Nanobody mutations against a bacterial acyl carrier protein

The serine that normally bears the phosphopantetheine arm of a bacterial acyl carrier protein stands at one end of the site examined here. From it runs a helix displaying hydrophobic and charged side chains, followed by a loop and another helix. The binder is a 112-residue nanobody. All structures and outcomes here come from computation, and no affinity has been measured.

Target: MDETQVLAKFRDVFADVMDIDDPEIGMESTAKDFEEWDSLSNIRLVVAVERAFGTRFSNADIEGFSCVGDLVRALVARAG

Starting binder: EVQLVESGGGLVQAGGSLRLSCVASGITDSRDYLAWYRQPPGNERDWVATIRDDSTYYADSVKGRFTVSRDNAKNTLYLQMNSLEPEDTATYYCWDPRNEIWGQGTLVTVSS

Co-folded model of the target and the binder:
Amino acid sequence: MDETQVLAKFRDVFADVMDIDDPEIGMESTAKDFEEWDSLSNIRLVVAVERAFGTRFSNADIEGFSCVGDLVRALVARAG
Amino acid sequence: EVQLVESGGGLVQAGGSLRLSCVASGITDSRDYLAWYRQPPGNERDWVATIRDDSTYYADSVKGRFTVSRDNAKNTLYLQMNSLEPEDTATYYCWDPRNEIWGQGTLVTVSS
Repeated sequence: MDETQVLAKFRDVFADVMDIDDPEIGMESTAKDFEEWDSLSNIRLVVAVERAFGTRFSNADIEGFSCVGDLVRALVARAG
Repeated sequence: EVQLVESGGGLVQAGGSLRLSCVASGITDSRDYLAWYRQPPGNERDWVATIRDDSTYYADSVKGRFTVSRDNAKNTLYLQMNSLEPEDTATYYCWDPRNEIWGQGTLVTVSS
């Protein structure tokens, strides 16, 4: 999967976890951009993304994520 | 089926300590990822601490005073709370995000 495909799939997972209809998400989006994205929903998001992409992030991966783009790039690297 | 049962709450004086326990029943590979939350009276549930594999993470308000740990042989998550303050008064919950299960909660009251 390329970056565009991963971002699209991530957006669907994010929308479901956060219960946001058609969220505006780009590679530079952060938790500060969404009130719905808090400590609880972030943990739920990590679990949901791992399940959707069939992967498991390391603690180092999670600690390094500062924006959606970091997460998307990590998923692209695992796919390919 | 997975269940979480918290215990160890009670009334304690400011500056005191408590150790909370969260016993997990049932068998699951996802016990690698557990968290403590607390709900102060009349407020929303706030994150306290997380343990994922061998890494621990803490809210700024409890860092240095609280320690989360796990005993896998007993399927038990612990929260050691030291230097307790009245603002630590809350119902404390453990949470398993992979199974989406909360415990029933254990009340901690810190008096001045």

Numbering is sequential along each chain, not by an antibody scheme. Every mutation is in the binder, and each trial modifies the incumbent, the best design so far.

1. D53Y and Y57S in CDR2 accompany E100S in CDR3. D53 forms a salt bridge with target R56, Y57 hydrogen-bonds to target E63, and E100 has no steady partner. With these mutations, the binder is predicted to hold the target far less firmly. No reliable pose emerges, so the cause cannot be localized.

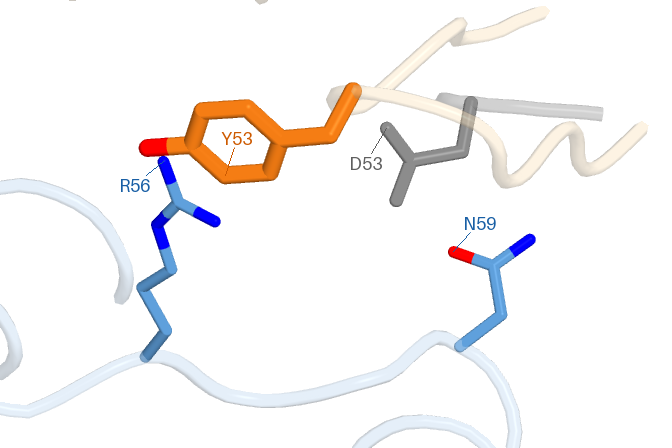
D53Y near target R56 and N59, with the old side chain gray, the new one orange and target residues blue. Each close-up shows one of several predicted models, with close polar atoms joined by dashes; the text goes by what most predictions agree on, which may be fewer bonds.

2. R52F in CDR2 joins P97Y and R98Y in CDR3. Both arginines form salt bridges with target E50, R52 also engages target F57, N59 and I62, and P97 rests against target I43. If these mutations are applied, predicted binding drops sharply. The placement is uncertain, but stripping E50 of its positive partners is a plausible cause.

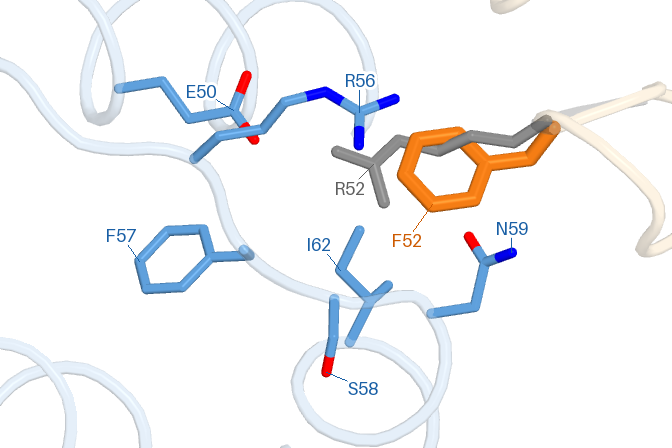
R52F, laid onto the earlier pose, with target E50, F57, N59 and I62.

3. D53E, S55V and R98Y alter the partners of target R56, N59 and E50, respectively. The variant shows reduced binding in the model, without a dependable pose. Glutamate preserves the charge at 53, but valine lacks serine's hydroxyl and tyrosine lacks arginine's charge, so several explanations compete.

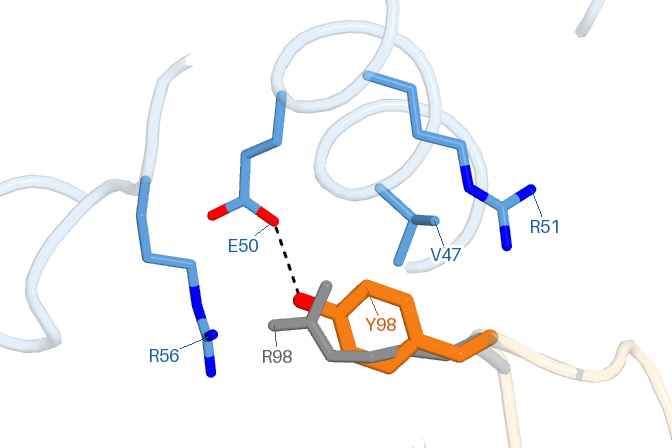
R98Y with target V47, E50, R51 and R56.

4. R52K and R98Y change both partners of target E50, while W95V shrinks a CDR3 tryptophan lying across target L40, I43 and R44. By the model's reckoning, this is a much weaker binder than the incumbent. Its position is unresolved. A positive charge at 52 is apparently insufficient alongside the other losses.

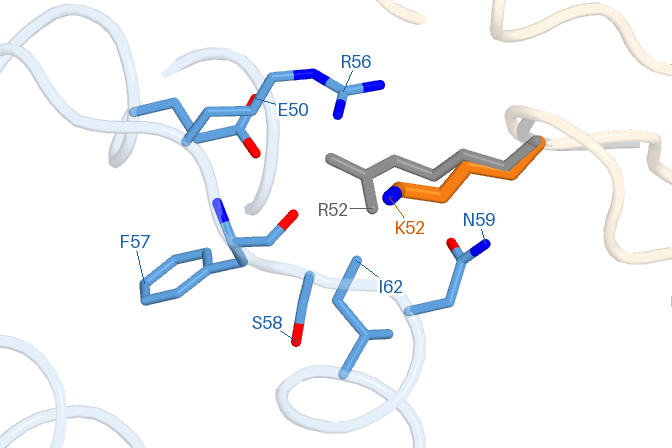
R52K, laid onto the earlier pose, with target E50, F57, N59 and I62.

5. R52Y, D53V and S55T rework the CDR2 residues that reach target E50, R56 and N59. The variant's predicted affinity is far lower than the incumbent's. No convincing complex forms, possibly because the loop gives up its salt bridges.

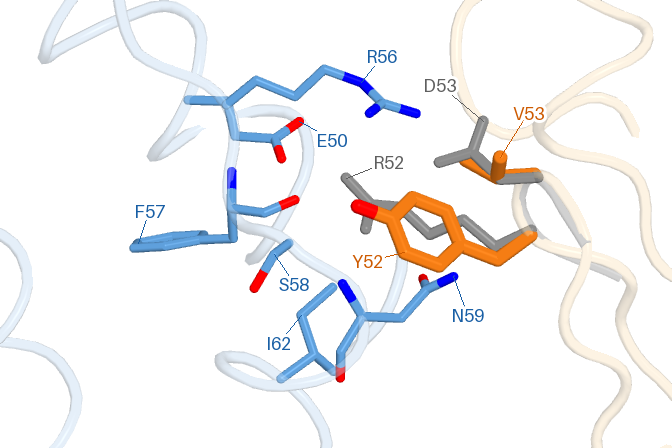
R52Y and D53V, laid onto the earlier pose, with target E50, R56 and N59.

6. Y33S in CDR1 accompanies D53R and D54L. Y33 covers target I43 and V47, D53 pairs with target R56, and D54 grazes target N59. With these mutations, the modelled binder holds the target much less firmly and has no settled orientation. Repulsion between the new arginine and target R56 could contribute, as could lost hydrophobic cover.

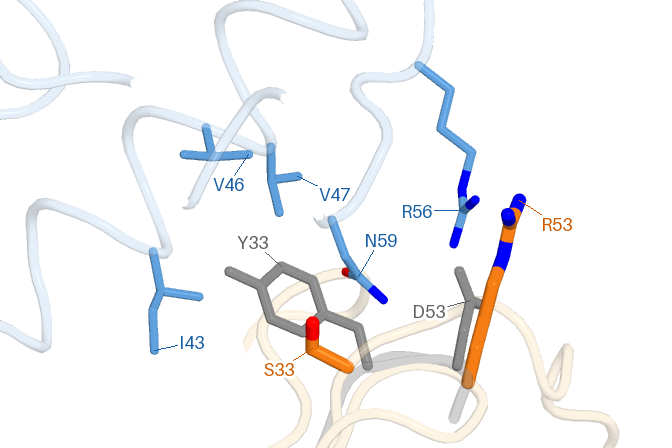
D53R and Y33S, laid onto the earlier pose, with target I43, V47 and R56.

7. E100D shortens a CDR3 acid that has no lasting target contact. If it is applied, predicted binding stays about flat. D100 forms a salt bridge with target R44, while binder W47 loses contact with target S39. These changes may cancel, or an exposed ion pair may simply be worth little. The starting design remains the incumbent.

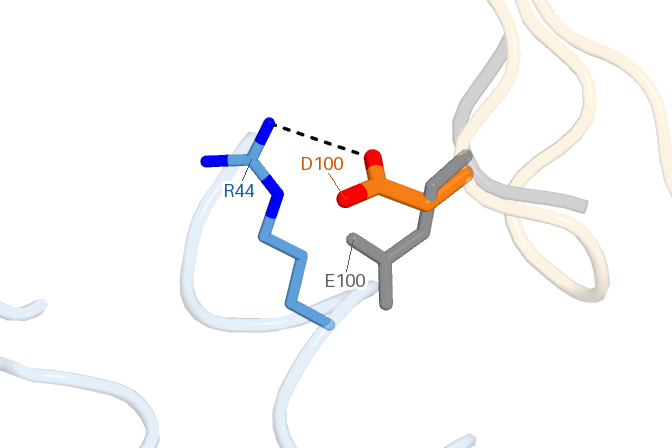
E100D with target R44.

8. D32Y in CDR1, Y57S and R98S replace the partners of target R56, E63 and E50, respectively. The variant shows reduced computed binding. The model cannot place it with confidence, and although the lost salt bridges are suspects, no mutation is isolated.

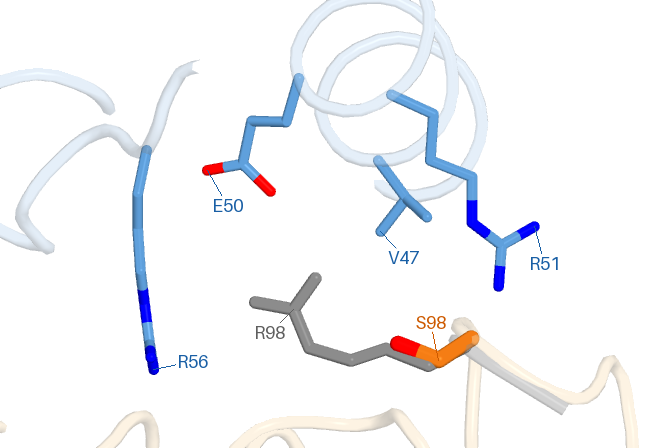
R98S with target V47, E50, R51 and R56.

9. R52Y alone replaces the arginine that pairs with target E50, hydrogen-bonds to target N59 and the F57 backbone, and lies against target I62. By the model's reckoning, the variant is a far weaker binder, with no trustworthy pose. This single mutation suffices for a large loss. A rigid, neutral ring probably cannot reproduce arginine's combination of reach, charge and hydrogen bonding.

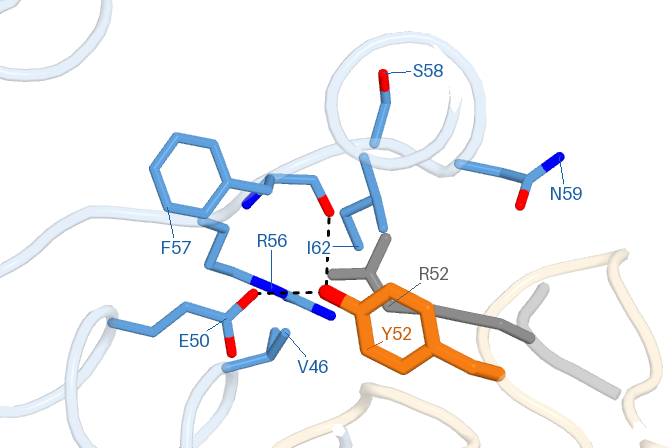
R52Y with target E50, F57, N59 and I62.

10. Y33L, Y57I and E100D come together. Y33 contacts target I43 and V47, Y57 hydrogen-bonds to target E63, and E100 is unpaired. The variant's predicted affinity is higher, and it becomes the incumbent. L33 only brushes target V47, I57 lies against target N59 and E63, and D100 pairs with target R44. Binder Y37 gains contact with target I43, while binder R52 touches target S58 and no longer crowds the like-charged target R56. Since E100D alone changes little, the tyrosine replacements probably matter, perhaps by letting the interface resettle, but their shares are unknown.

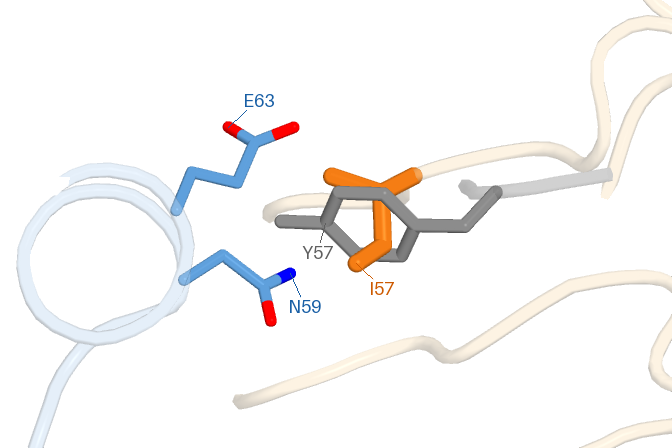
Y57I with target N59 and E63.

11. T50I enlarges a CDR2 residue that lightly touches target I43 and N59. With it, the binder is expected to hold the target less firmly. I50 sits against target I43 and makes a backbone hydrogen bond with target N59. However, binder Y37 loses target I43, and binder R52 loses its close fit against target N59 and I62. The added bulk seems to displace more useful neighbors.

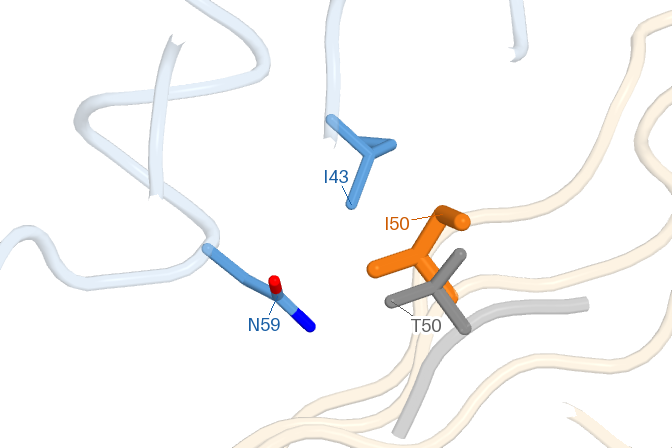
T50I with target I43 and N59.

12. I57L rearranges the side chain lying against target N59 and E63. If it is applied, predicted binding goes up, and this variant takes over as incumbent. L57 keeps the same partners, and binder R52 merely loses contact with target S58, so the contacts do not explain the gain. Leucine branches farther from the backbone and may fit more comfortably.

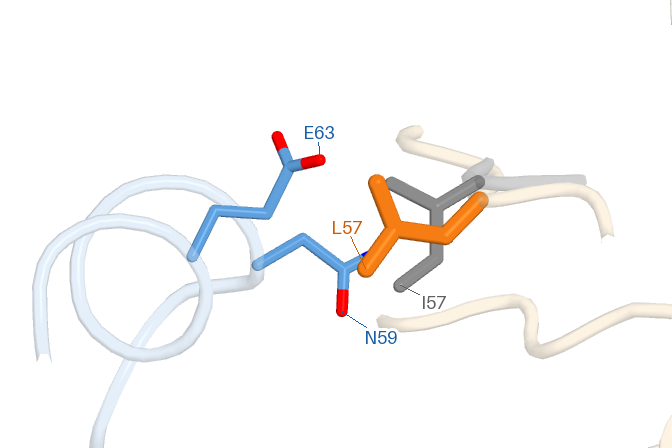
I57L with target N59 and E63.

13. S55Y replaces a small CDR2 residue that nestles against target N59 and hydrogen-bonds to it. The variant shows greatly reduced binding in the model, and no credible pose. Tyrosine retains a hydroxyl but carries it much farther out, on a ring that probably does not fit here.

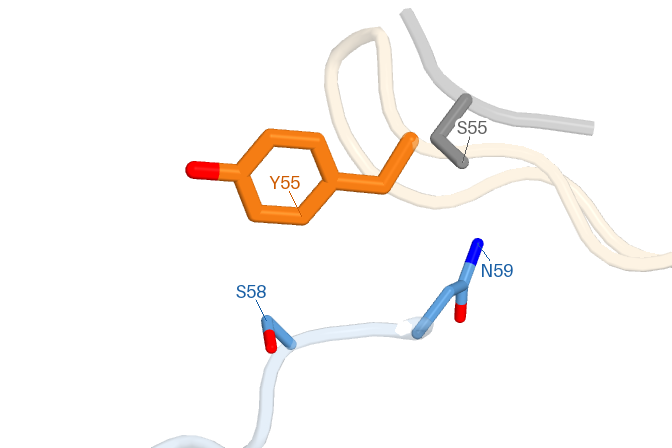
S55Y with target S58 and N59.

14. R98K changes the arginine that pairs with target E50 and makes a backbone hydrogen bond with target R51. By the model's reckoning, this is a much weaker binder. K98 only skims target V47 and R51, and its bridge to E50 is absent. Binder R52 also loses target N59, while binder R31 moves against target R56. Charge alone seems inadequate without arginine's longer reach and broad guanidinium group.

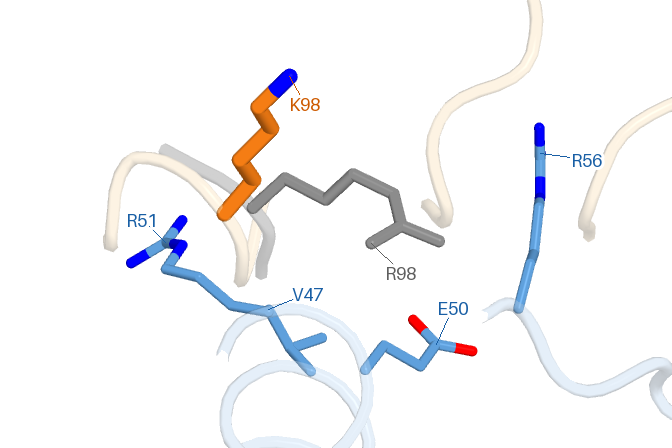
R98K with target V47, E50 and R51.

15. D32L, L57F and P97S replace residues that respectively pair with target R56, lie against target N59 and E63, and touch target I43. The variant's computed affinity is far lower, and its pose is unreliable. Lost charge, added bulk or a looser CDR3 could each be responsible.

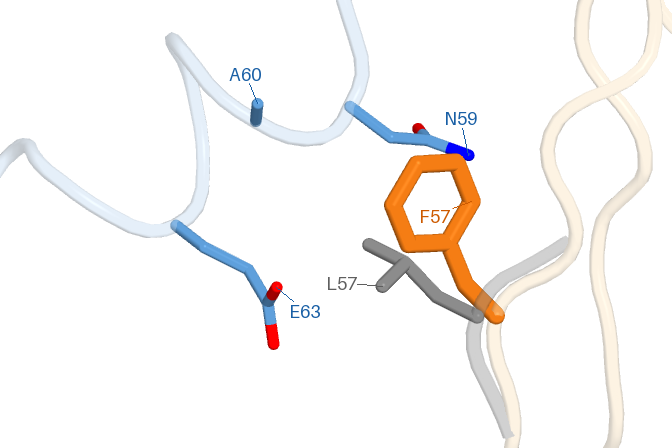
L57F, laid onto the earlier pose, with target N59, A60 and E63.

16. D32S, S55R and P97F alter the partners of target R56, N59 and I43, respectively. With these mutations, the binder is predicted to hold the target far less firmly. It finds no well-defined position. Crowding at 55 would agree with trial 13, although the other mutations prevent a firm attribution.

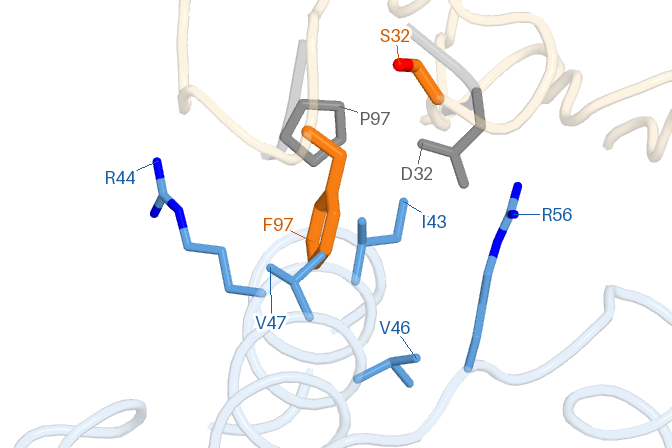
P97F and D32S, laid onto the earlier pose, with target I43, V47 and R56.

17. R98Y, now alone, replaces the CDR3 arginine that engages target E50 and R51. If it is applied, predicted binding falls steeply. Y98 contacts target V47, hydrogen-bonds to target E50 and keeps the backbone bond with target R51, while binder R52 loses its hydrogen bond to target N59. Together with R98K, this suggests that the salt bridge itself matters, since neither replacement makes it.

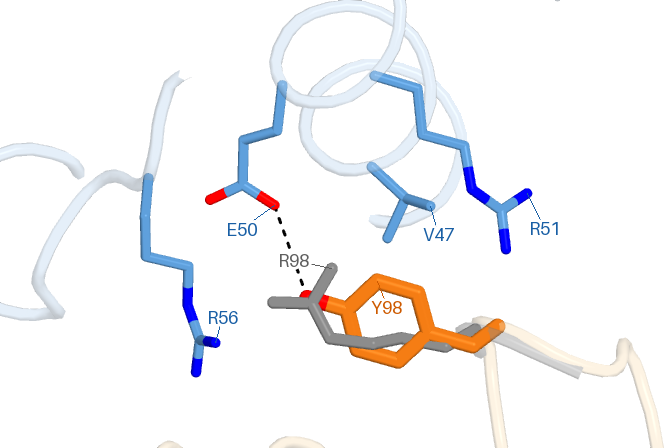
R98Y with target V47, E50 and R51.

18. R52F, L57H and R98Y replace both partners of target E50 and the leucine beside target N59 and E63. The variant shows much poorer modelled binding, with no dependable pose. R98Y alone produces a large loss, so little can be learned about histidine at 57.

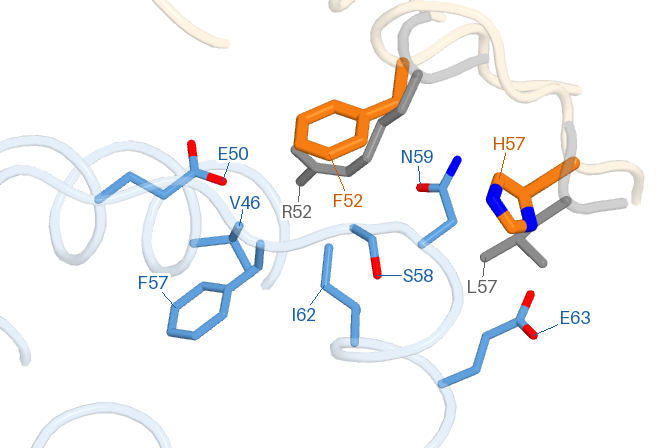
R52F and L57H with target E50, N59, I62 and E63.

19. L57Y restores the original tyrosine in place of the leucine against target N59 and E63. By the model's reckoning, the variant is a weaker binder than the incumbent. Y57 recovers its hydrogen bond to target E63, and binder R52 gains backbone bonds with target F57 and N59, but binder Y37 loses target S39 and I43. The ring may shift the binder at the expense of the interface's other end.

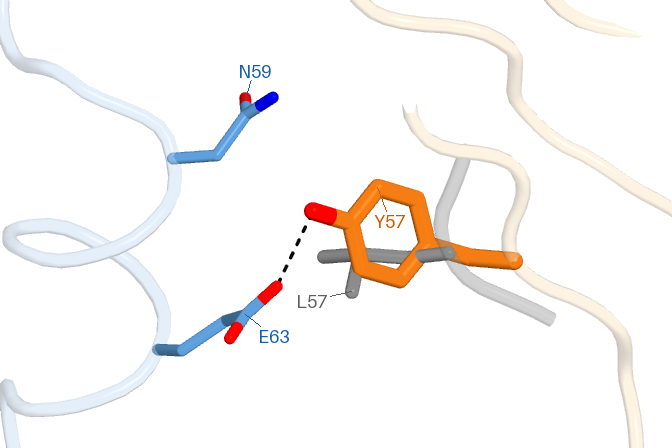
L57Y with target N59 and E63.

The best design is that of trial 12, carrying Y33L, Y57L and E100D. It is predicted to bind far better than the start, although confidence in its interface is only moderate.

Final binder: EVQLVESGGGLVQAGGSLRLSCVASGITDSRDLLAWYRQPPGNERDWVATIRDDSTLYADSVKGRFTVSRDNAKNTLYLQMNSLEPEDTATYYCWDPRNDIWGQGTLVTVSS

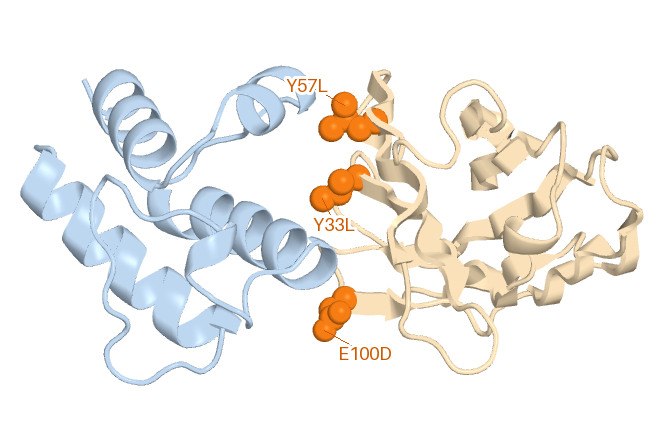
The final complex, with the target pale blue, the binder pale orange and side chains that differ from the start as orange spheres.

Against this target, the predictions most clearly favor arginines at binder positions 52 and 98, both paired with target E50. Tyrosine at either position is costly, as is lysine at 98. Around target N59 they favor modest side chains: serine at 55, threonine at 50 and leucine at 57, which outperforms isoleucine and tyrosine.

The target's hydrophobic patch at L40 and I43 is covered by binder Y37, W95, P97 and W102, with Y37 also hydrogen-bonding to target S39. Binder D32 and D100 offer acids to target R56 and R44. The case for these residues rests mainly on modelled contacts, since only position 100 is tested alone, with little effect. L33 is compatible with the gain but unproven individually. The predictions favor preserving this arrangement and avoiding extra bulk near target N59, even when it adds a local contact.